# Side-chain replacements in a minibinder against a phage gp6-like connector protein

The starting design was a 76-residue minibinder that rested its first and third helices against a mostly helical surface of the target, a phage gp6-like head-tail connector protein from Alphaproteobacteria.

Target sequence: MISLADAKAYIRVDYDDEDLMIERLIAAAGNHLKSIGVNMDADPLPPSVELAQLLLVGHFFDNRDATGATTTSAIDFGVDRLIAPHREQGI

Starting binder: SRLSAQHRKILKLILLAARWDAVKIAGDDKALERRLKRQVRAKIRALKRLKKEGKLLERIYYRAKAAIKFIEKMIS

Co-folded model of the target and the binder:
């Protein structure tokens, strides 16, 4: 899992008031990656997987107030490219 | 769409880094590996130049900078 500090740096939150919400976004991003076949229990996670989680956190954060928002094809493409070497279900 | 354009700038850098990683893992084209690494670094420099010229949104720069931390782990 990426750290709270790394997620906050990416989305440029330098205050503590939203820490619980950001931790939930980190978990949601991790659950999404797990659901598409990534081993999220590795320690440490591969840097490409961490970067995919960061992408998803940024996307979820940007769309936290938007209605009907869906994952864009560009985000899906970027995530797929980062995780391709680390998918478990592809074997 | 303006937010999507923002994300596309970050995604282009990340996709190039992902291509480098795949070439490195395959291990059979060292010249391409070195060329892609130079291209990643050139894109980073180009983003920094745009910020200095006042042409890059601060959000784009800081998201790219944060992503670069993980890209440098990949290329180290």
């Amino acid at each position: 899992m990426i750290s709270l500090a790394d997620a906050k740096a990416y989305i440029r939150v330098d205050y503590d008031d939203e820490d619980l919400m950001i931790e939930r976004l980190i978990a949601a991003a991790g659950n999404h990656l797990k659901s598409i076949g990534v081993n999220m229990d590795a320690d440490p996670l591969p840097p490409s997987v961490e970067l995919a989680q960061l992408l998803l956190v940024g996307h979820f954060f940007d769309n936290r107030d938007a209605t009907g928002a869906t994952t864009t094809s560009a985000i899906d493409f970027g995530v797929d490219r980062l995780i391709a070497p680390h998918r478990e279900q592809g074997i | 769409s303006r937010l999507s354009a923002q994300h596309r700038k970050i995604l282009k850098l990340i996709l190039l880094a992902a291509r480098w990683d795949a070439v490195k893992i395959a291990g059979d084209d060292k010249a391409l590996e070195r060329r892609l690494k130079r291209q990643v670094r050139a894109k980073i420099r180009a983003l920094k130049r745009l910020k200095k010229e006042g042409k890059l949104l601060e959000r784009i720069y800081y998201r790219a900078k944060a992503a670069i931390k993980f890209i440098e782990k990949m290329i180290s």

All structures and binding effects described here were computed, with none measured in an experiment.

On binder helix 1, Leu11, Ile14, Leu15, Ala18 and Ile25 covered a target surface made of Leu51, Leu55, Ala74, Phe77, Arg81, Leu82 and Pro85. On helix 3, Tyr62 lay against target Arg12 and Ala66 against target Tyr10, while Phe70, Ile71 and Met74 gathered around target Pro47, Leu51 and their neighbours. Binder Glu58, Arg63, Lys69 and Lys73 formed salt bridges with target Arg12, Asp62, Asp6 and Glu50, respectively.

Each variant was compared with its parent, meaning the best design up to that point.

## 1. E58F/K69E

The E58F/K69E pair was predicted to impair binding. It removed the binder's salt bridges to target Arg12 and Asp6, and put a negative charge where Lys69 had faced the acidic Asp6. The variant could not be placed reliably on the target, so lost charge pairing is only an inferred cause, and neither replacement can be blamed alone.

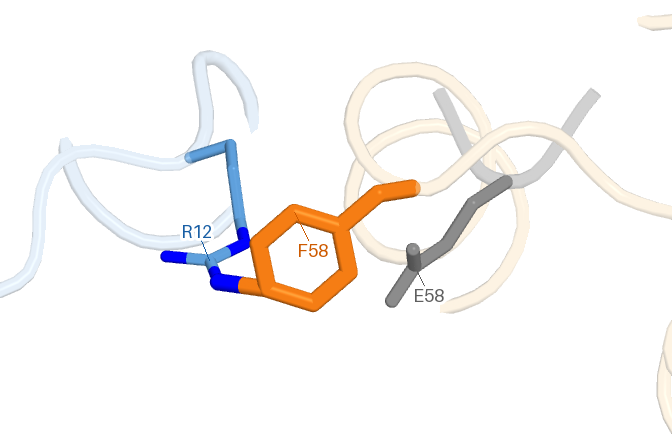
E58F beside target Arg12, with the old side chain in gray, the new one in orange and the target in blue. Throughout, dashed lines are the polar contacts of just the one model drawn; only those that persist from model to model count as bonds in the text.

## 2. L3H/M74Y

With L3H/M74Y, the modelled interface deteriorated. Binder Leu3 had made no consistent target contact, whereas Met74 had rested on target Pro47 and Ser48. A rigid tyrosine ring may fit there less easily than flexible methionine, but the variant had no dependable binding geometry and the two effects were not separated.

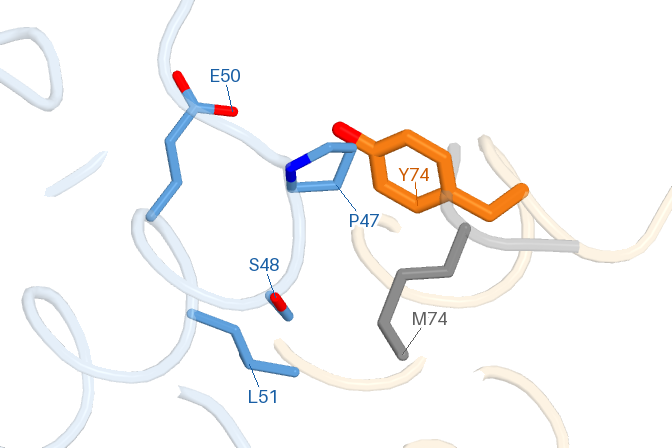
M74Y laid onto the parent's pose, near target Pro47, Ser48, Glu50 and Leu51.

## 3. L11A

L11A on its own was predicted to impair binding. Binder Leu11 had leaned against target Ala74, and with alanine the binder's position became uncertain. The shorter side chain may have given up hydrophobic contact that this parent needed.

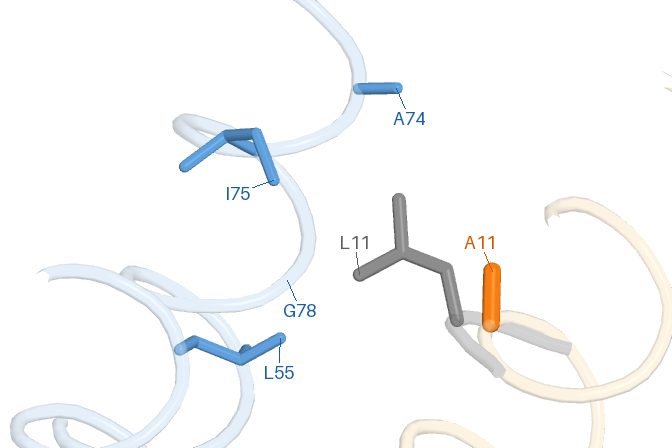
L11A laid onto the parent's pose, with target Leu55, Ala74, Ile75 and Gly78.

## 4. K69H

The modelled interface deteriorated after K69H. Binder Lys69 had paired with target Asp6, and histidine, shorter and mostly uncharged at neutral pH, is a poor substitute in a salt bridge. That loss is a plausible cause, although no trustworthy arrangement of the complex emerged.

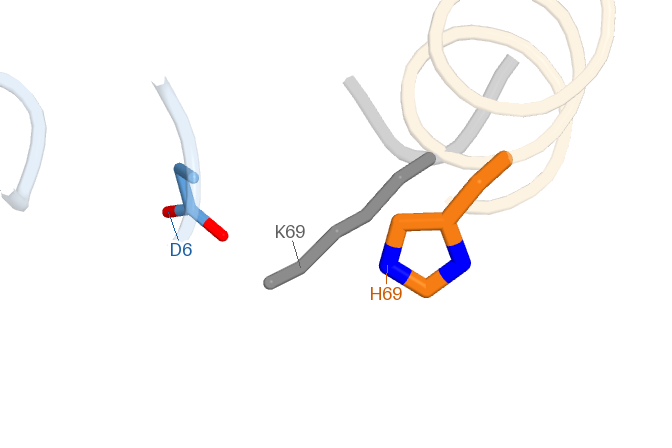
K69H superimposed on the parent's pose, beside target Asp6.

## 5. E58S/R63V

Together, E58S/R63V were predicted to impair binding. Binder Glu58 had paired with target Arg12, while Arg63 had lain along target Tyr10, hydrogen-bonded to its backbone and formed a salt bridge with Asp62. Serine and valine lack the reach and charge for those roles, which probably mattered, but the variant's placement was too uncertain to show new contacts.

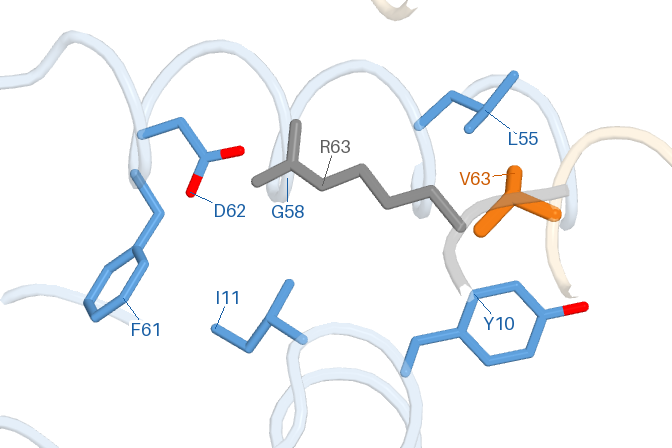
R63V among target residues including Tyr10, Leu55 and Asp62.

## 6. A66V

A66V was predicted to improve binding greatly. Binder Ala66 had reached only target Tyr10, whereas valine also met Ala9 and Leu54. Its extra methyl groups probably filled spare hydrophobic space between these helical residues. Elsewhere, binder Arg59 gained a salt bridge with target Asp62. This variant replaced the starting design as the parent.

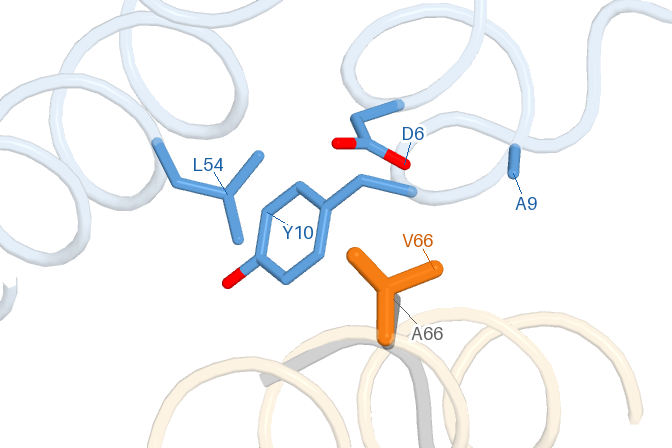
A66V with target Asp6, Ala9, Tyr10 and Leu54.

## 7. H7R/L15D

The modelled interface improved with H7R/L15D. Binder Leu15 had lain against target Phe77 and Arg81; aspartate gave up Phe77 but stayed against Arg81 and formed a salt bridge with it. Neither histidine nor arginine at binder position 7 held a lasting target contact. The new charge pair is the more visible explanation, though it was not tested alone. Both replacements were carried forward.

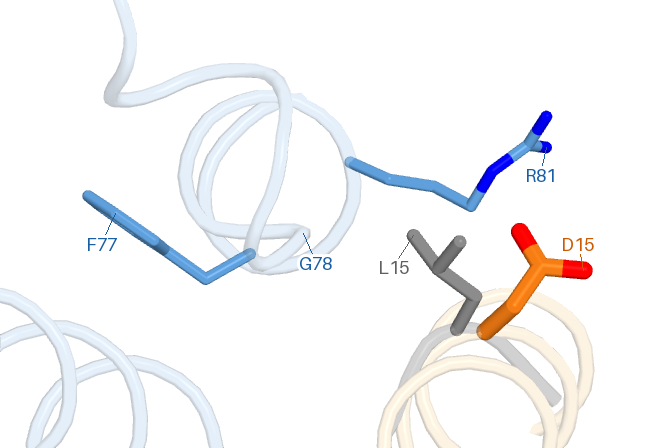
L15D near target Phe77, Gly78 and Arg81.

## 8. R59M

R59M left predicted binding essentially unchanged. Binder Arg59 had formed a salt bridge with target Asp62, and methionine made no regular contact in its place. That bridge therefore seemed dispensable, perhaps because binder Arg63 already paired with the same aspartate. The parent was kept.

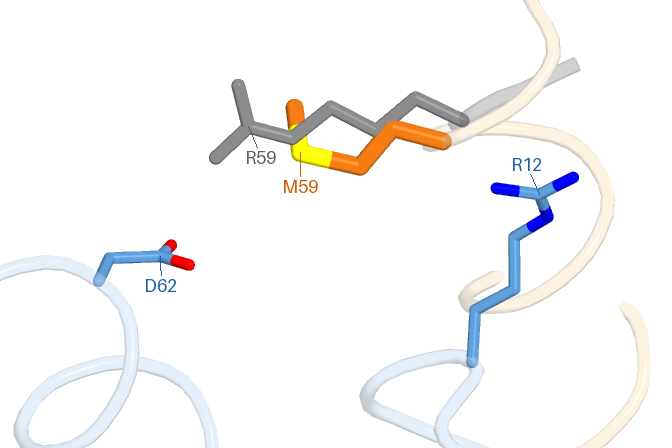
R59M with target Arg12 and Asp62.

## 9. L11K

With L11K, the modelled interface was about as good as before. In this parent, binder Leu11 no longer held a steady target contact, and lysine only grazed target Asp76. There was apparently little to lose or gain, and leucine stayed.

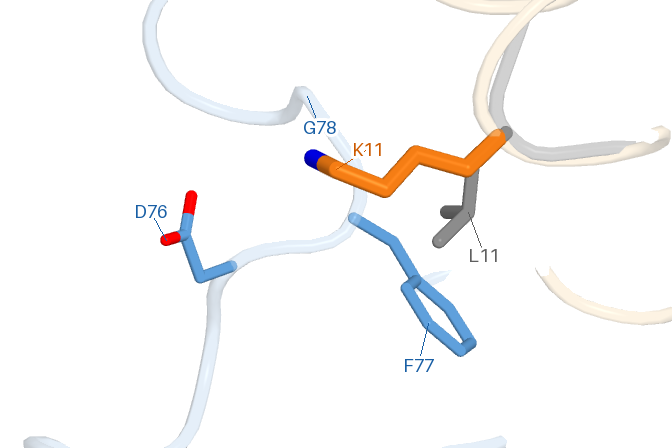
L11K beside target Asp76, Phe77 and Gly78.

## 10. F70L

F70L was predicted to impair binding severely. The ring of binder Phe70 had spanned target Ile2, Asp6, Glu50, Leu51 and Leu54, but leucine retained only Leu51. Hydrophobic character alone appeared insufficient at a site where a broad, flat ring had reached separate stretches of the target chain.

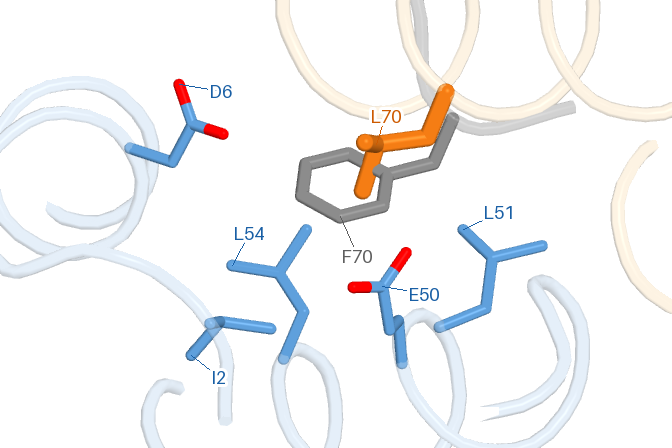
F70L amid target Ile2, Asp6, Glu50, Leu51 and Leu54.

## 11. Y62E/K69W

The modelled interface deteriorated sharply with Y62E/K69W. Glutamate at binder position 62 still lay against target Arg12, as tyrosine had, but formed no salt bridge. Tryptophan at 69 exchanged the salt bridge to target Asp6 for a glancing contact. Losing that bridge would fit the K69H result, although removal of the tyrosine ring may also have contributed.

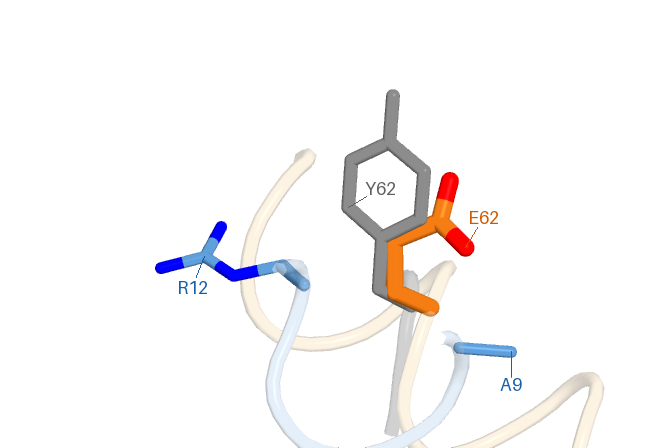
Y62E next to target Ala9 and Arg12.

## 12. L11M

L11M made no appreciable difference to predicted binding and was not retained. Methionine just brushed target Gly78, where the parent's leucine had no consistent partner. As with lysine, the position behaved like a tolerant edge of the interface.

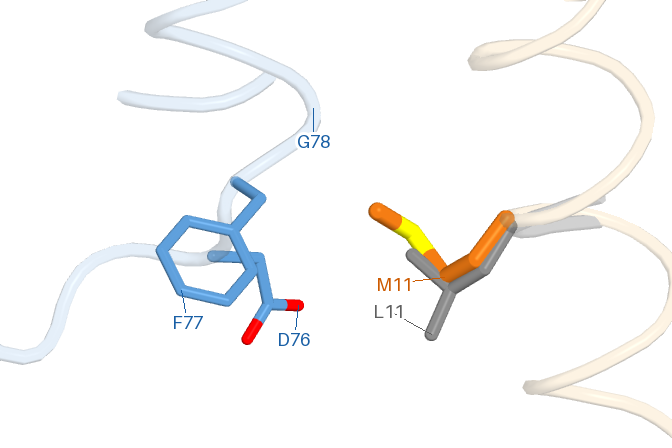
L11M near target Asp76, Phe77 and Gly78.

## 13. L11Y/E58D

After L11Y/E58D, the modelled interface held roughly level. Tyrosine at binder position 11 engaged the target no more than leucine had. At 58, the parent's glutamate had rested against target Arg12, and aspartate formed a salt bridge with it. Either acid seemed acceptable there, and the parent was unchanged.

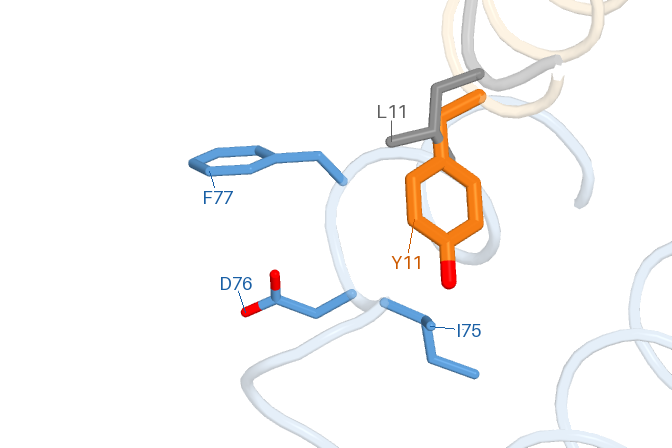
L11Y with target Ile75, Asp76 and Phe77.

## 14. D21T

D21T was predicted to impair binding by a wide margin. In the parent, Asp21 on binder helix 1 hydrogen-bonded to target Ser48 and His86. Threonine lost those bonds and only skimmed target Ser48, Leu82 and Pro85. A carboxylate can accept hydrogen bonds at both oxygens, and threonine's lone hydroxyl probably could not bridge the same partners.

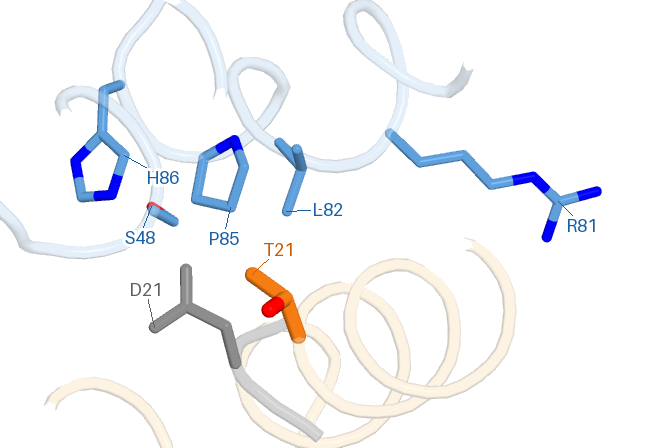
D21T among target Ser48, Arg81, Leu82, Pro85 and His86.

## 15. F70I

With F70I, the modelled interface deteriorated. Isoleucine kept target Leu51 and picked up Pro47, but lost the ring's contacts with Ile2, Asp6, Glu50 and Leu54. Binder Arg63 also lost its hydrogen bond to the backbone of target Tyr10, suggesting that Phe70 helped seat a longer stretch of helix 3.

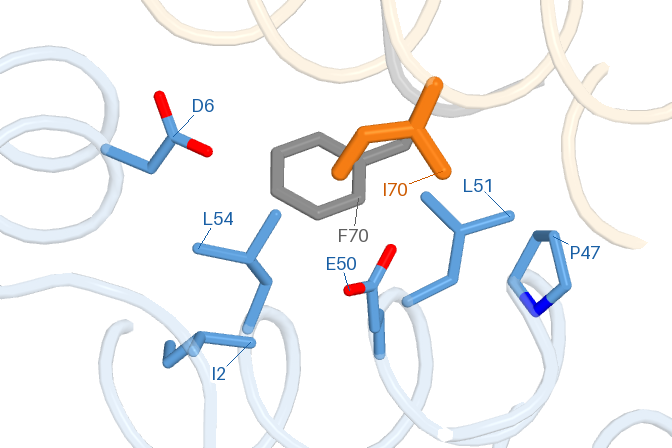
F70I with target Ile2, Asp6, Pro47, Glu50, Leu51 and Leu54.

## 16. R63F

R63F was predicted to impair binding strongly. Phenylalanine stayed against target Tyr10 and reached Leu55, but could not reproduce the arginine's hydrogen bond to the Tyr10 backbone or its salt bridge to target Asp62. The added nonpolar contact apparently fell well short of compensating for those polar interactions.

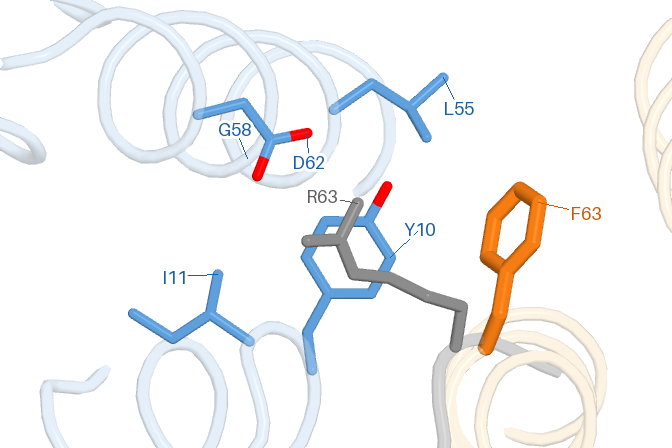
R63F beside target Tyr10, Ile11, Leu55, Gly58 and Asp62.

## 17. I25E/V66W

The modelled interface deteriorated greatly under I25E/V66W. Binder Ile25 had covered target Pro85, and Val66 had nestled among target Ala9, Tyr10 and Leu54; the variant found no reliable placement. Tryptophan was probably too large for the valine's space, and glutamate is a poor match for a nonpolar proline ring, but either or both could have been responsible.

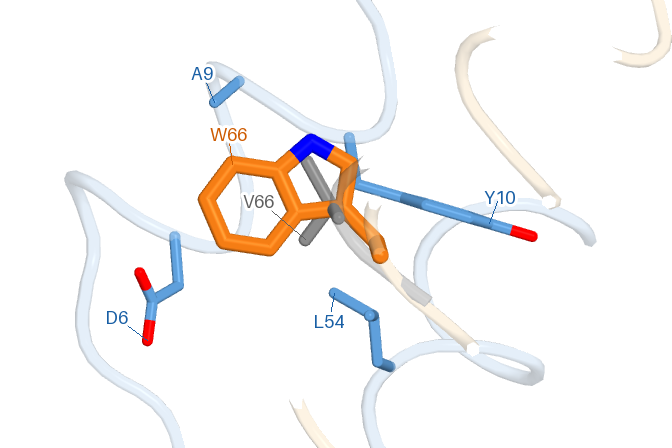
V66W with target Asp6, Ala9, Tyr10 and Leu54.

## 18. A67I

A67I was predicted to improve binding. Binder Ala67 had scarcely reached target Leu51, whereas isoleucine settled against Tyr10 and Leu55. As at neighbouring position 66, a larger branched side chain seemed to fill hydrophobic space that alanine had left open. This variant became the parent.

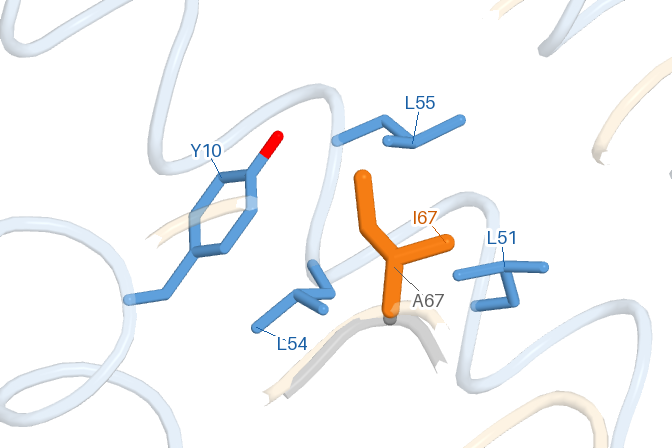
A67I among target Tyr10, Leu51, Leu54 and Leu55.

## 19. D15F

Predicted binding stayed about the same with D15F. Binder Asp15 had formed a salt bridge with target Arg81, while phenylalanine lay across Phe77, Gly78 and Arg81. Broader packing may have offset the lost charge pair, suggesting two comparable ways to meet this patch. Aspartate was retained.

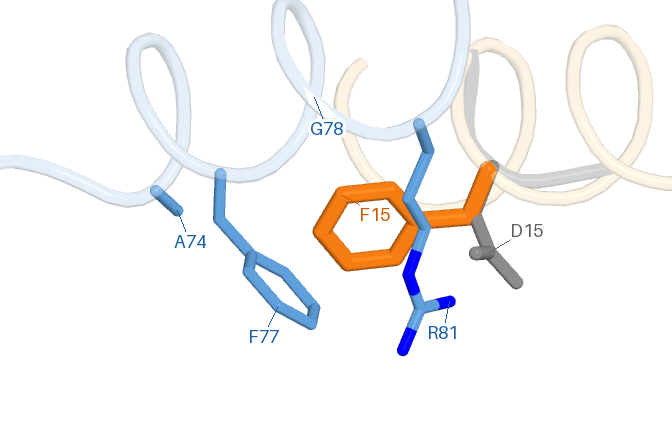
D15F near target Ala74, Phe77, Gly78 and Arg81.

## The best design and what the target favors

The best design overall was variant 18, carrying H7R/L15D/A66V/A67I. Its interface was modelled with confidence, and it was predicted to bind far better than the starting design.

Final binder: SRLSAQRRKILKLIDLAARWDAVKIAGDDKALERRLKRQVRAKIRALKRLKKEGKLLERIYYRAKVIIKFIEKMIS

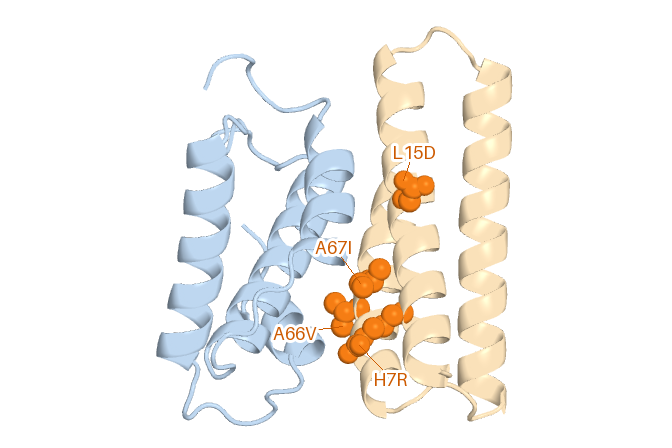
The whole final complex, with the target in pale blue, the binder in pale orange and side chains that differ from the start as orange spheres.

The predictions favored a closely fitted hydrophobic centre on binder helix 3: valine at 66 against target Ala9, Tyr10 and Leu54, isoleucine at 67 against Tyr10 and Leu55, and phenylalanine at 70 reaching from Ile2 to Leu54. Around it, they favored specific polar partners on the binder: Arg63 for the target's Tyr10 backbone and Asp62, Lys69 for target Asp6, and Asp21 for target Ser48 and His86.

Other binder positions allowed more choice. Aspartate and phenylalanine served about equally at 15, either acid appeared acceptable at 58, and the salt bridge from 59 was expendable. Position 11 accepted lysine, methionine or tyrosine in a later parent, although alanine was unfavorable in the starting design. Binder Ile25, Tyr62 and Met74 were changed only alongside other residues, so their individual importance remained open.

The changes to avoid, according to these predictions, were swapping the ring at 70 for a smaller aliphatic side chain, removing the charged groups at 21, 63 or 69, leaving alanine at 66 or 67, and probably crowding 66 with something as large as tryptophan.